The target was an ArsR regulatory protein from Staphylothermus.

Target sequence: MVEQVFTSKSLDEIRSLKYMIKNNILIINDLYGLIKLGDILSSKTRRLILYHLSRNNGLSIKELSEITRLPVSVISKHVKKLEDAGLVISGLKNGNRGLRKIVIKRVSKIIVNL

Starting minibinder sequence: MSRKLLEIAIEFAELLAREFAIANGGTAEITVRSPRGTTYIFAEASLDDNTDEEMDRVLARLKRQAEAEAQ

Structure prediction before any mutation:
Amino acid sequence: MVEQVFTSKSLDEIRSLKYMIKNNILIINDLYGLIKLGDILSSKTRRLILYHLSRNNGLSIKELSEITRLPVSVISKHVKKLEDAGLVISGLKNGNRGLRKIVIKRVSKIIVNL
Amino acid sequence: MSRKLLEIAIEFAELLAREFAIANGGTAEITVRSPRGTTYIFAEASLDDNTDEEMDRVLARLKRQAEAEAQ
Repeated sequence: MVEQVFTSKSLDEIRSLKYMIKNNILIINDLYGLIKLGDILSSKTRRLILYHLSRNNGLSIKELSEITRLPVSVISKHVKKLEDAGLVISGLKNGNRGLRKIVIKRVSKIIVNL
Repeated sequence: MSRKLLEIAIEFAELLAREFAIANGGTAEITVRSPRGTTYIFAEASLDDNTDEEMDRVLARLKRQAEAEAQ
């Protein structure tokens, strides 16, 4: 069964974030943003989450928890940090028992303006 | 931004690109733009252990230099 993924965020809402995403490019506009990205990607767990999403995009928190063998609560916290940094977003996908929340990786390239 | 601070930021971005290449499934592109010029960084995924320690050290240097210049 083919399912569509929908996001609740508009482009304007995304542009209000410290990190801007346009056409799968993360734009960082100061040194603070670069340092913050470094802090986000310093976590092996967050890098592992992104790696799995790069291979199979659109996974739920539960699926990420199963693949990484880490508790759902731990994965949820890391996904929240990735989302706040603009590296992932949340979407909804039809499952066998109704809608389920999934995590979608959006970024393929980074531009740093200093 | 001083030339010294920019050079540390580029060094950090090079290491960060290696980590992002892993997270991006193989390769990564980071472009650093500044009034002094543009640096194009391309990285391929690596399993080298030294990257984590080197990245932490360079990040600490970057933070320290940025704080010093903000005074």

All the structures and binding effects described here were predicted by computation, and none was measured.

The first trial was K63→L, in the binder's second helix. The lysine had rested against target I35 and formed a salt bridge with target D39. Predicted affinity was higher, and this design became the reference, the one that later trials built on and were compared with. The leucine only grazed I35, and the salt bridge was gone. Elsewhere, binder F12 picked up I35, E19 reached target L41 and R33 hydrogen-bonded to target N113, while M1 left target L31. The benefit may therefore have come from how the rest of the binder settled.

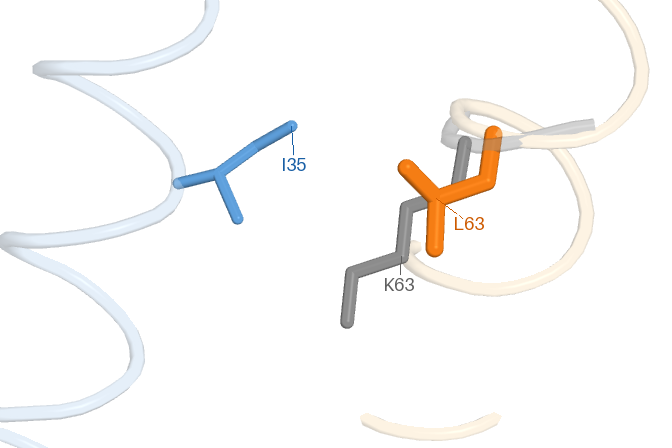
K63→L is shown by target I35, with the old binder laid onto the new pose, the old side chain gray, the new one orange and target residues blue. In every panel, a dashed line is a polar contact in that particular model; the description keeps to bonds found in a majority of the models.

Next came N24→H, at the end of the binder's first helix, where the asparagine had hydrogen-bonded to target K105. The modelled interaction got weaker. Histidine kept that bond, added one to the backbone of target V107 and touched S108. But binder F12, E19 and F20 lost their respective contacts with target I35, L41 and S108. Perhaps making room for the ring shifted the helix, so that a local gain cost packing along its length.

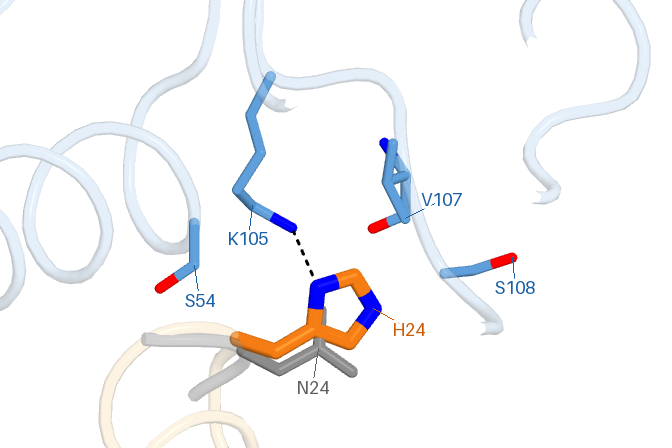
N24→H is shown with target S54, K105, V107 and S108.

The third trial, P35→S, changed a binder loop proline that just brushed L114, the last residue of the target sequence. Predicted affinity was essentially unchanged, and the reference stood. Serine made the same faint contact, suggesting that the proline's rigidity mattered little here.

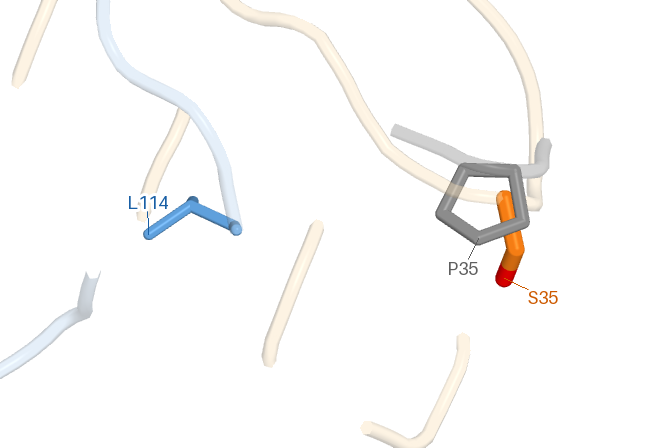
P35→S is shown beside target L114.

One position earlier, S34→D replaced a serine in the binder's first strand that also lay lightly against target L114. The predicted effect was negative. Aspartate still hardly touched L114. Binder M1 regained target L31, but F12, E19 and L47 came away from target I35, L41 and Y51. A negative charge may have been unwelcome beside a leucine at the chain's end, though the local contacts offered no clear explanation.

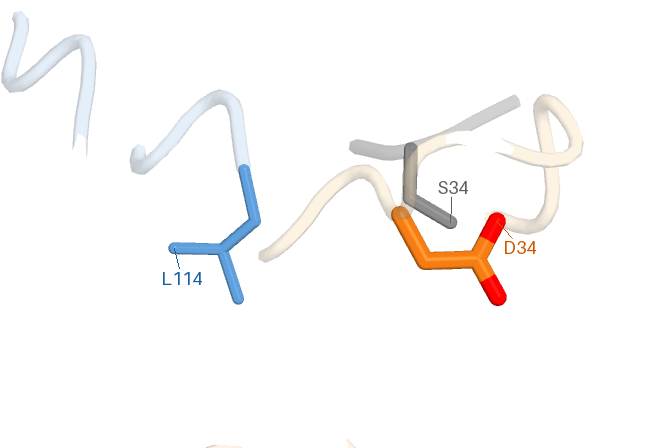
S34→D is shown beside target L114.

The fifth trial combined L6→W + F12→N + S34→D. Binder L6 and S34 had only skimmed target L114, whereas F12, in the first helix, had lain across target L34, I35 and G38. Here the modelled interaction got much weaker. Tryptophan and aspartate both pressed against L114, but asparagine kept just a trace of contact with L34. Glycine leaves room on a helix surface for a flat ring, and a small polar amide would fill that room poorly. That was a plausible cause, but S34→D had already been unfavorable alone, so the loss could not be pinned on F12→N.

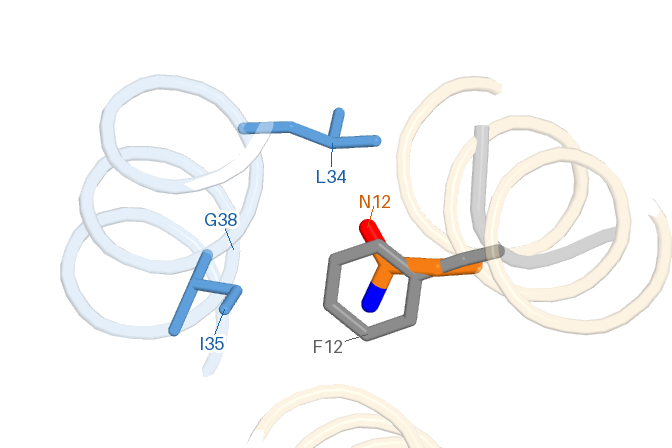
F12→N is shown with target L34, I35 and G38.

Then came A23→R + R33→E + E69→L. Binder A23, late in the first helix, had touched target L50. R33 had paired its backbone with target V112 and L114 and hydrogen-bonded to N113, while E69 had no lasting contact. Predicted affinity fell sharply. The new arginine reached target R47, L50, Y51 and S54, but it put a positive charge next to that of R47. Glutamate kept the backbone pairing without the N113 bond, and leucine stayed clear of the target. Binder F12 lost target I35, and both E19 and F20 lost L41. Crowding at position 23, perhaps compounded by repulsion, may have displaced the helix, although the mutations were not separated.

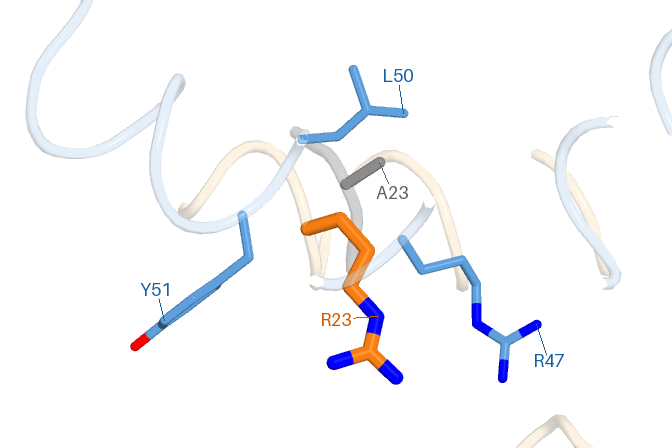
A23→R is shown with target R47, L50 and Y51.

The seventh trial was E67→A, at a glutamate in the binder's second helix with no stable target contact. The predicted effect was neutral, and the mutation was not kept. Alanine made no lasting contact either, and it presumably suited the helix well enough.

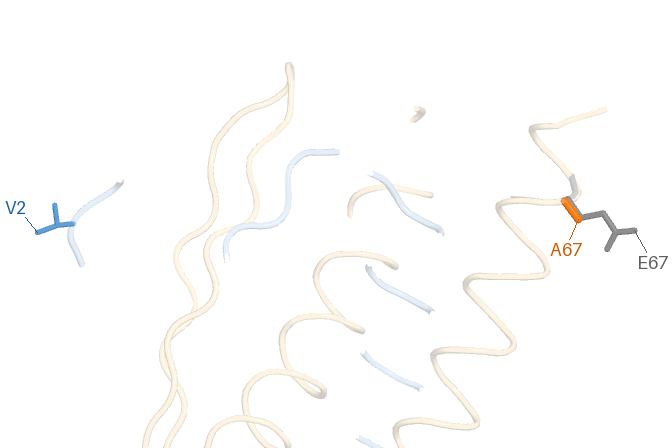
E67→A is shown with target V2.

In A9→Q + F12→L + A66→P, the binder's ring over target L34, I35 and G38 was replaced along with two alanines. A9, in the first helix, had grazed target L31, L34 and L114, and A66, in the second, had grazed L31. The result was a far weaker modelled interaction. Glutamine leaned on L31 and L114, leucine held only L34, and proline lost touch with the target. Binder L5 also came off L31. As with asparagine, position 12 no longer covered I35 and G38, hinting that hydrophobicity without the ring's shape was insufficient. Proline can break a helix, however, and could have contributed as well.

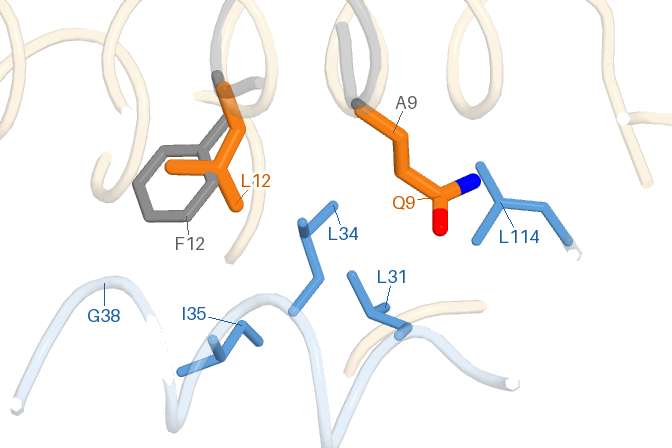
F12→L and A9→Q are shown with target L31, L34, I35, G38 and L114.

The ninth trial was L16→V + E19→Q + A28→G. In the binder's first helix, L16 had sat against target L37, G38 and L41, and E19 had touched L41 and formed a salt bridge with R47. A28, in the first strand, had no persistent contact. The predicted effect was positive, and this design became the reference, carrying all three mutations forward with K63→L. Valine kept L37 and G38, glutamine kept L41 but gave up R47, and glycine made no steady contact. Binder A13 now met target L34. The shorter valine may have let the helices sit closer, though no mutation could be credited individually. Once again, a design had shed a salt bridge and still gained in the predictions.

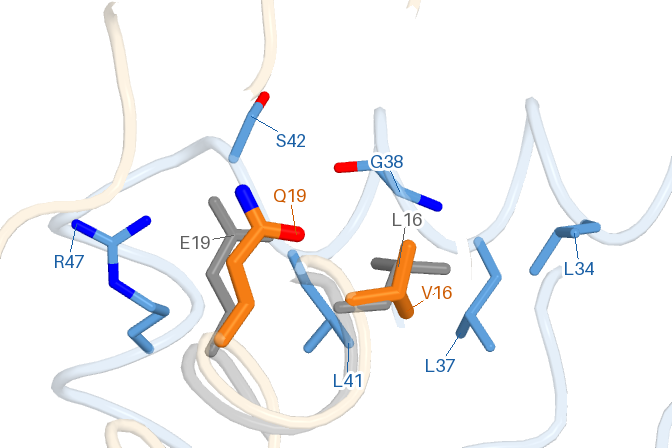
L16→V and E19→Q are shown with target L34, L37, G38, L41, S42 and R47.

D48→E then lengthened an acidic side chain in a binder loop, one that had made no regular contact with the target. The modelled interaction stayed about the same, so the reference kept aspartate. Glutamate also remained off the interface, which probably explained the indifference.

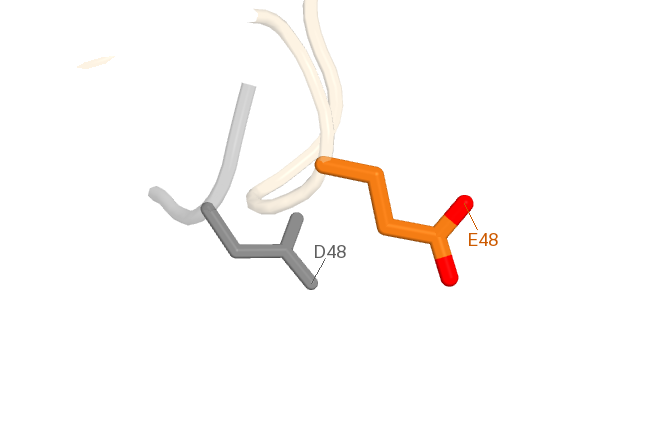
D48→E is shown with the old binder laid onto the new pose and no target residue near enough to draw.

The eleventh trial, G25→R, concerned the loop after the binder's first helix, where the glycine had made a backbone hydrogen bond to target R55. Predicted affinity was much lower. Arginine lay against target Y51, S54 and R55, but the hydrogen bond disappeared and like charges came close together. Binder L47 also lost target Y51. Glycine can adopt backbone angles that other residues find costly, so the turn may have depended on it, with repulsion a possible extra penalty.

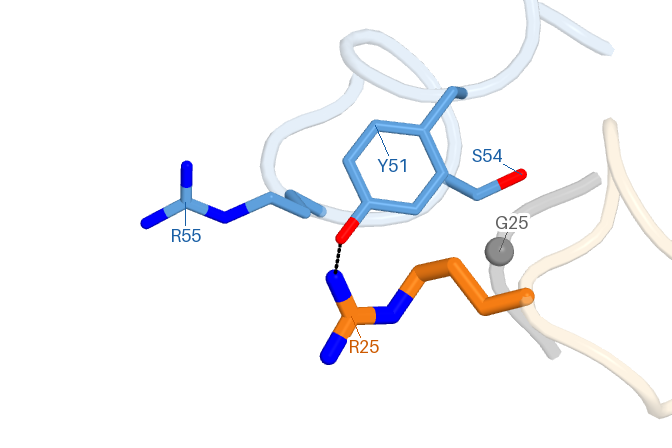
G25→R is shown with target Y51, S54 and R55.

The following trial was A23→V + G25→E + I30→L. In this reference, binder A23 had touched target R47 and L50 and shared a backbone hydrogen bond with Y51. G25 had bonded to target R55, and I30, in the first strand, had rested on target I110. The modelled interaction weakened. Valine retained R47 and L50 but traded the Y51 bond for one to S54, and leucine reached V112 as well as I110. Glutamate touched S54 and formed no salt bridge with R55. Both charges at position 25 had now lost the R55 hydrogen bond, pointing toward a need for glycine itself, though the other mutations could have shared in this loss.

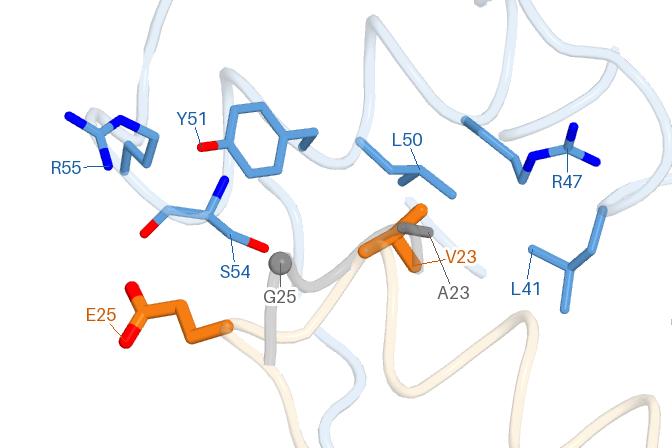
A23→V and G25→E are shown with target L41, R47, L50, Y51, S54 and R55.

With A9→Y + L62→Y + A66→W, three aromatic rings were introduced. Binder A9 had been in faint contact with target L31, L34 and L114, and A66 with L31, while L62 in the second helix had packed against L31 and I35. The predicted effect was strongly negative. Y9 bonded to the backbone of L31 and spread over L31, L34, V112 and L114. Yet Y62 scarcely reached L31, W66 found no stable partner, and binder L5, F12 and A13 lost target L31, G38 and L34, respectively. Together, the rings were probably too bulky for this closely fitted patch.

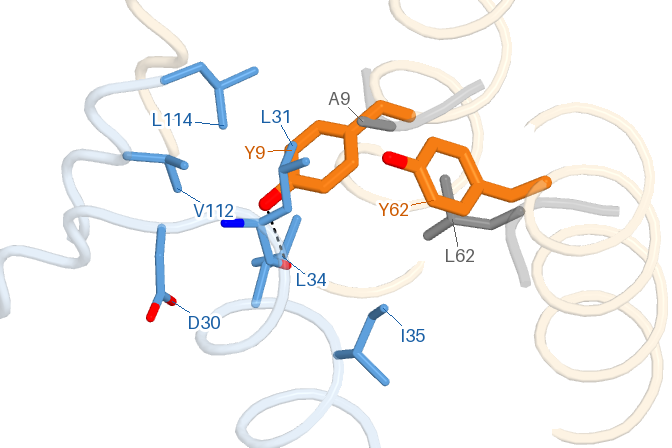
A9→Y and L62→Y are shown with target D30, L31, L34, I35, V112 and L114.

The fourteenth trial, D56→A, removed a charge from the binder's second helix at a position without steady target contact. Predicted affinity hardly moved, and the reference stayed. Alanine likewise engaged nothing, as might be expected away from the interface.

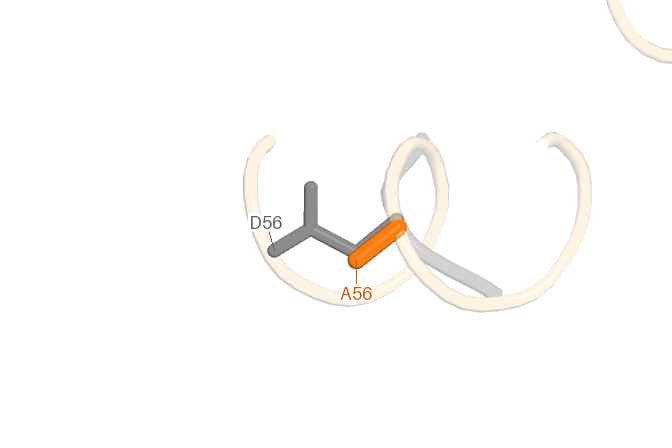
D56→A is shown with no target residue close enough to draw.

R33→T returned to the binder's first strand. The arginine had lain on target I111, hydrogen-bonded to N113 and paired its backbone with V112 and L114. The predicted effect was negligible, and arginine was retained. Threonine lost the I111 contact but preserved the hydrogen bonds. It is well suited to strands, and the pairing apparently mattered more than the long, charged side chain.

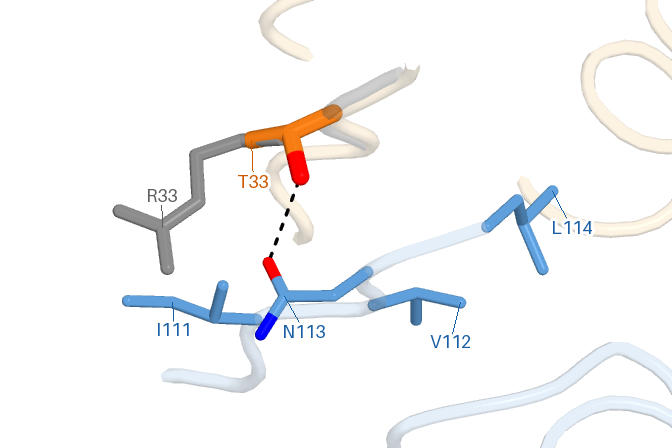
R33→T is shown with target I111, V112, N113 and L114.

The sixteenth trial was A23→Q + V32→L + L62→Q. Binder A23 had nestled against target R47 and L50 while bonding to the Y51 backbone, V32 had touched target L114, and L62 had covered target L31 and I35. The modelled interaction became substantially weaker. Q23 kept only L50, L32 added V112, and Q62 lost its hold entirely. Binder L59 also left I35, although L63 moved onto it. A larger residue at 23 and the loss of leucine's fit at 62 were both plausible causes, but this trial could not distinguish them.

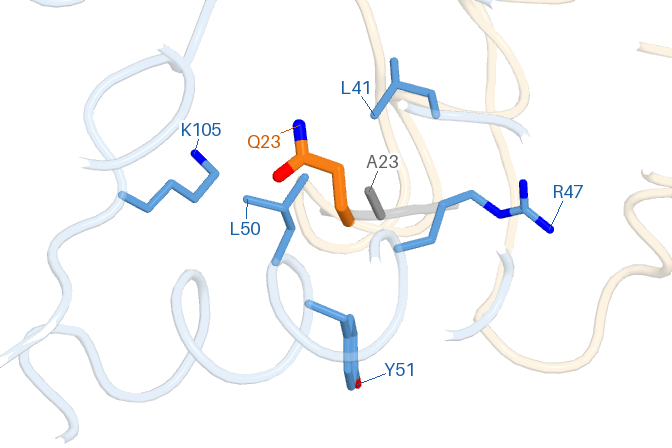
A23→Q is shown with target L41, R47, L50, Y51 and K105.

The best design overall was therefore the reference from the ninth trial, carrying L16→V + E19→Q + A28→G + K63→L. Its predicted affinity was far higher than that of the starting design, and its interface was modelled with confidence.

Final sequence: MSRKLLEIAIEFAELVARQFAIANGGTGEITVRSPRGTTYIFAEASLDDNTDEEMDRVLARLLRQAEAEAQ

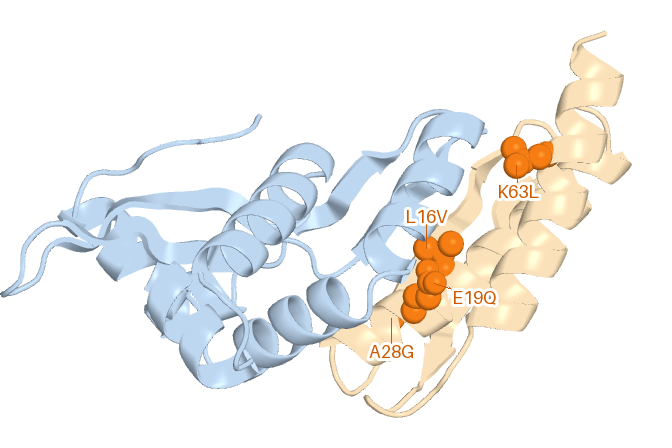
The whole final complex is shown with the target pale blue, the binder pale orange and the side chains that differ from the start as orange spheres.

So what did this target want? The predictions favored closely fitting hydrophobic side chains over target L31, L34, I35, L37, G38 and L41. On the binder, that meant aromatic rings at F12 and F20, compact residues at A9, A13 and V16, and leucines at 5, 59 and 62, though these were either left untested or changed only in groups. They also favored leucine over lysine at 63, and the neutral Q19 as part of its combination. Near target R47 through R55, they favored a small A23, asparagine at 24 and glycine at 25. Along target I110 through L114, they favored backbone pairing with binder residues 29, 31 and 33, flanked by hydrophobic I30 and V32, with either arginine or threonine at 33.

The changes tried at binder positions 35, 48, 56 and 67 made little predicted difference, and the starting salt bridges appeared dispensable. The predictions argued against aspartate at 34, bulk at the end of the first helix or around target L31, and any new contact that came at the cost of the packing already in place.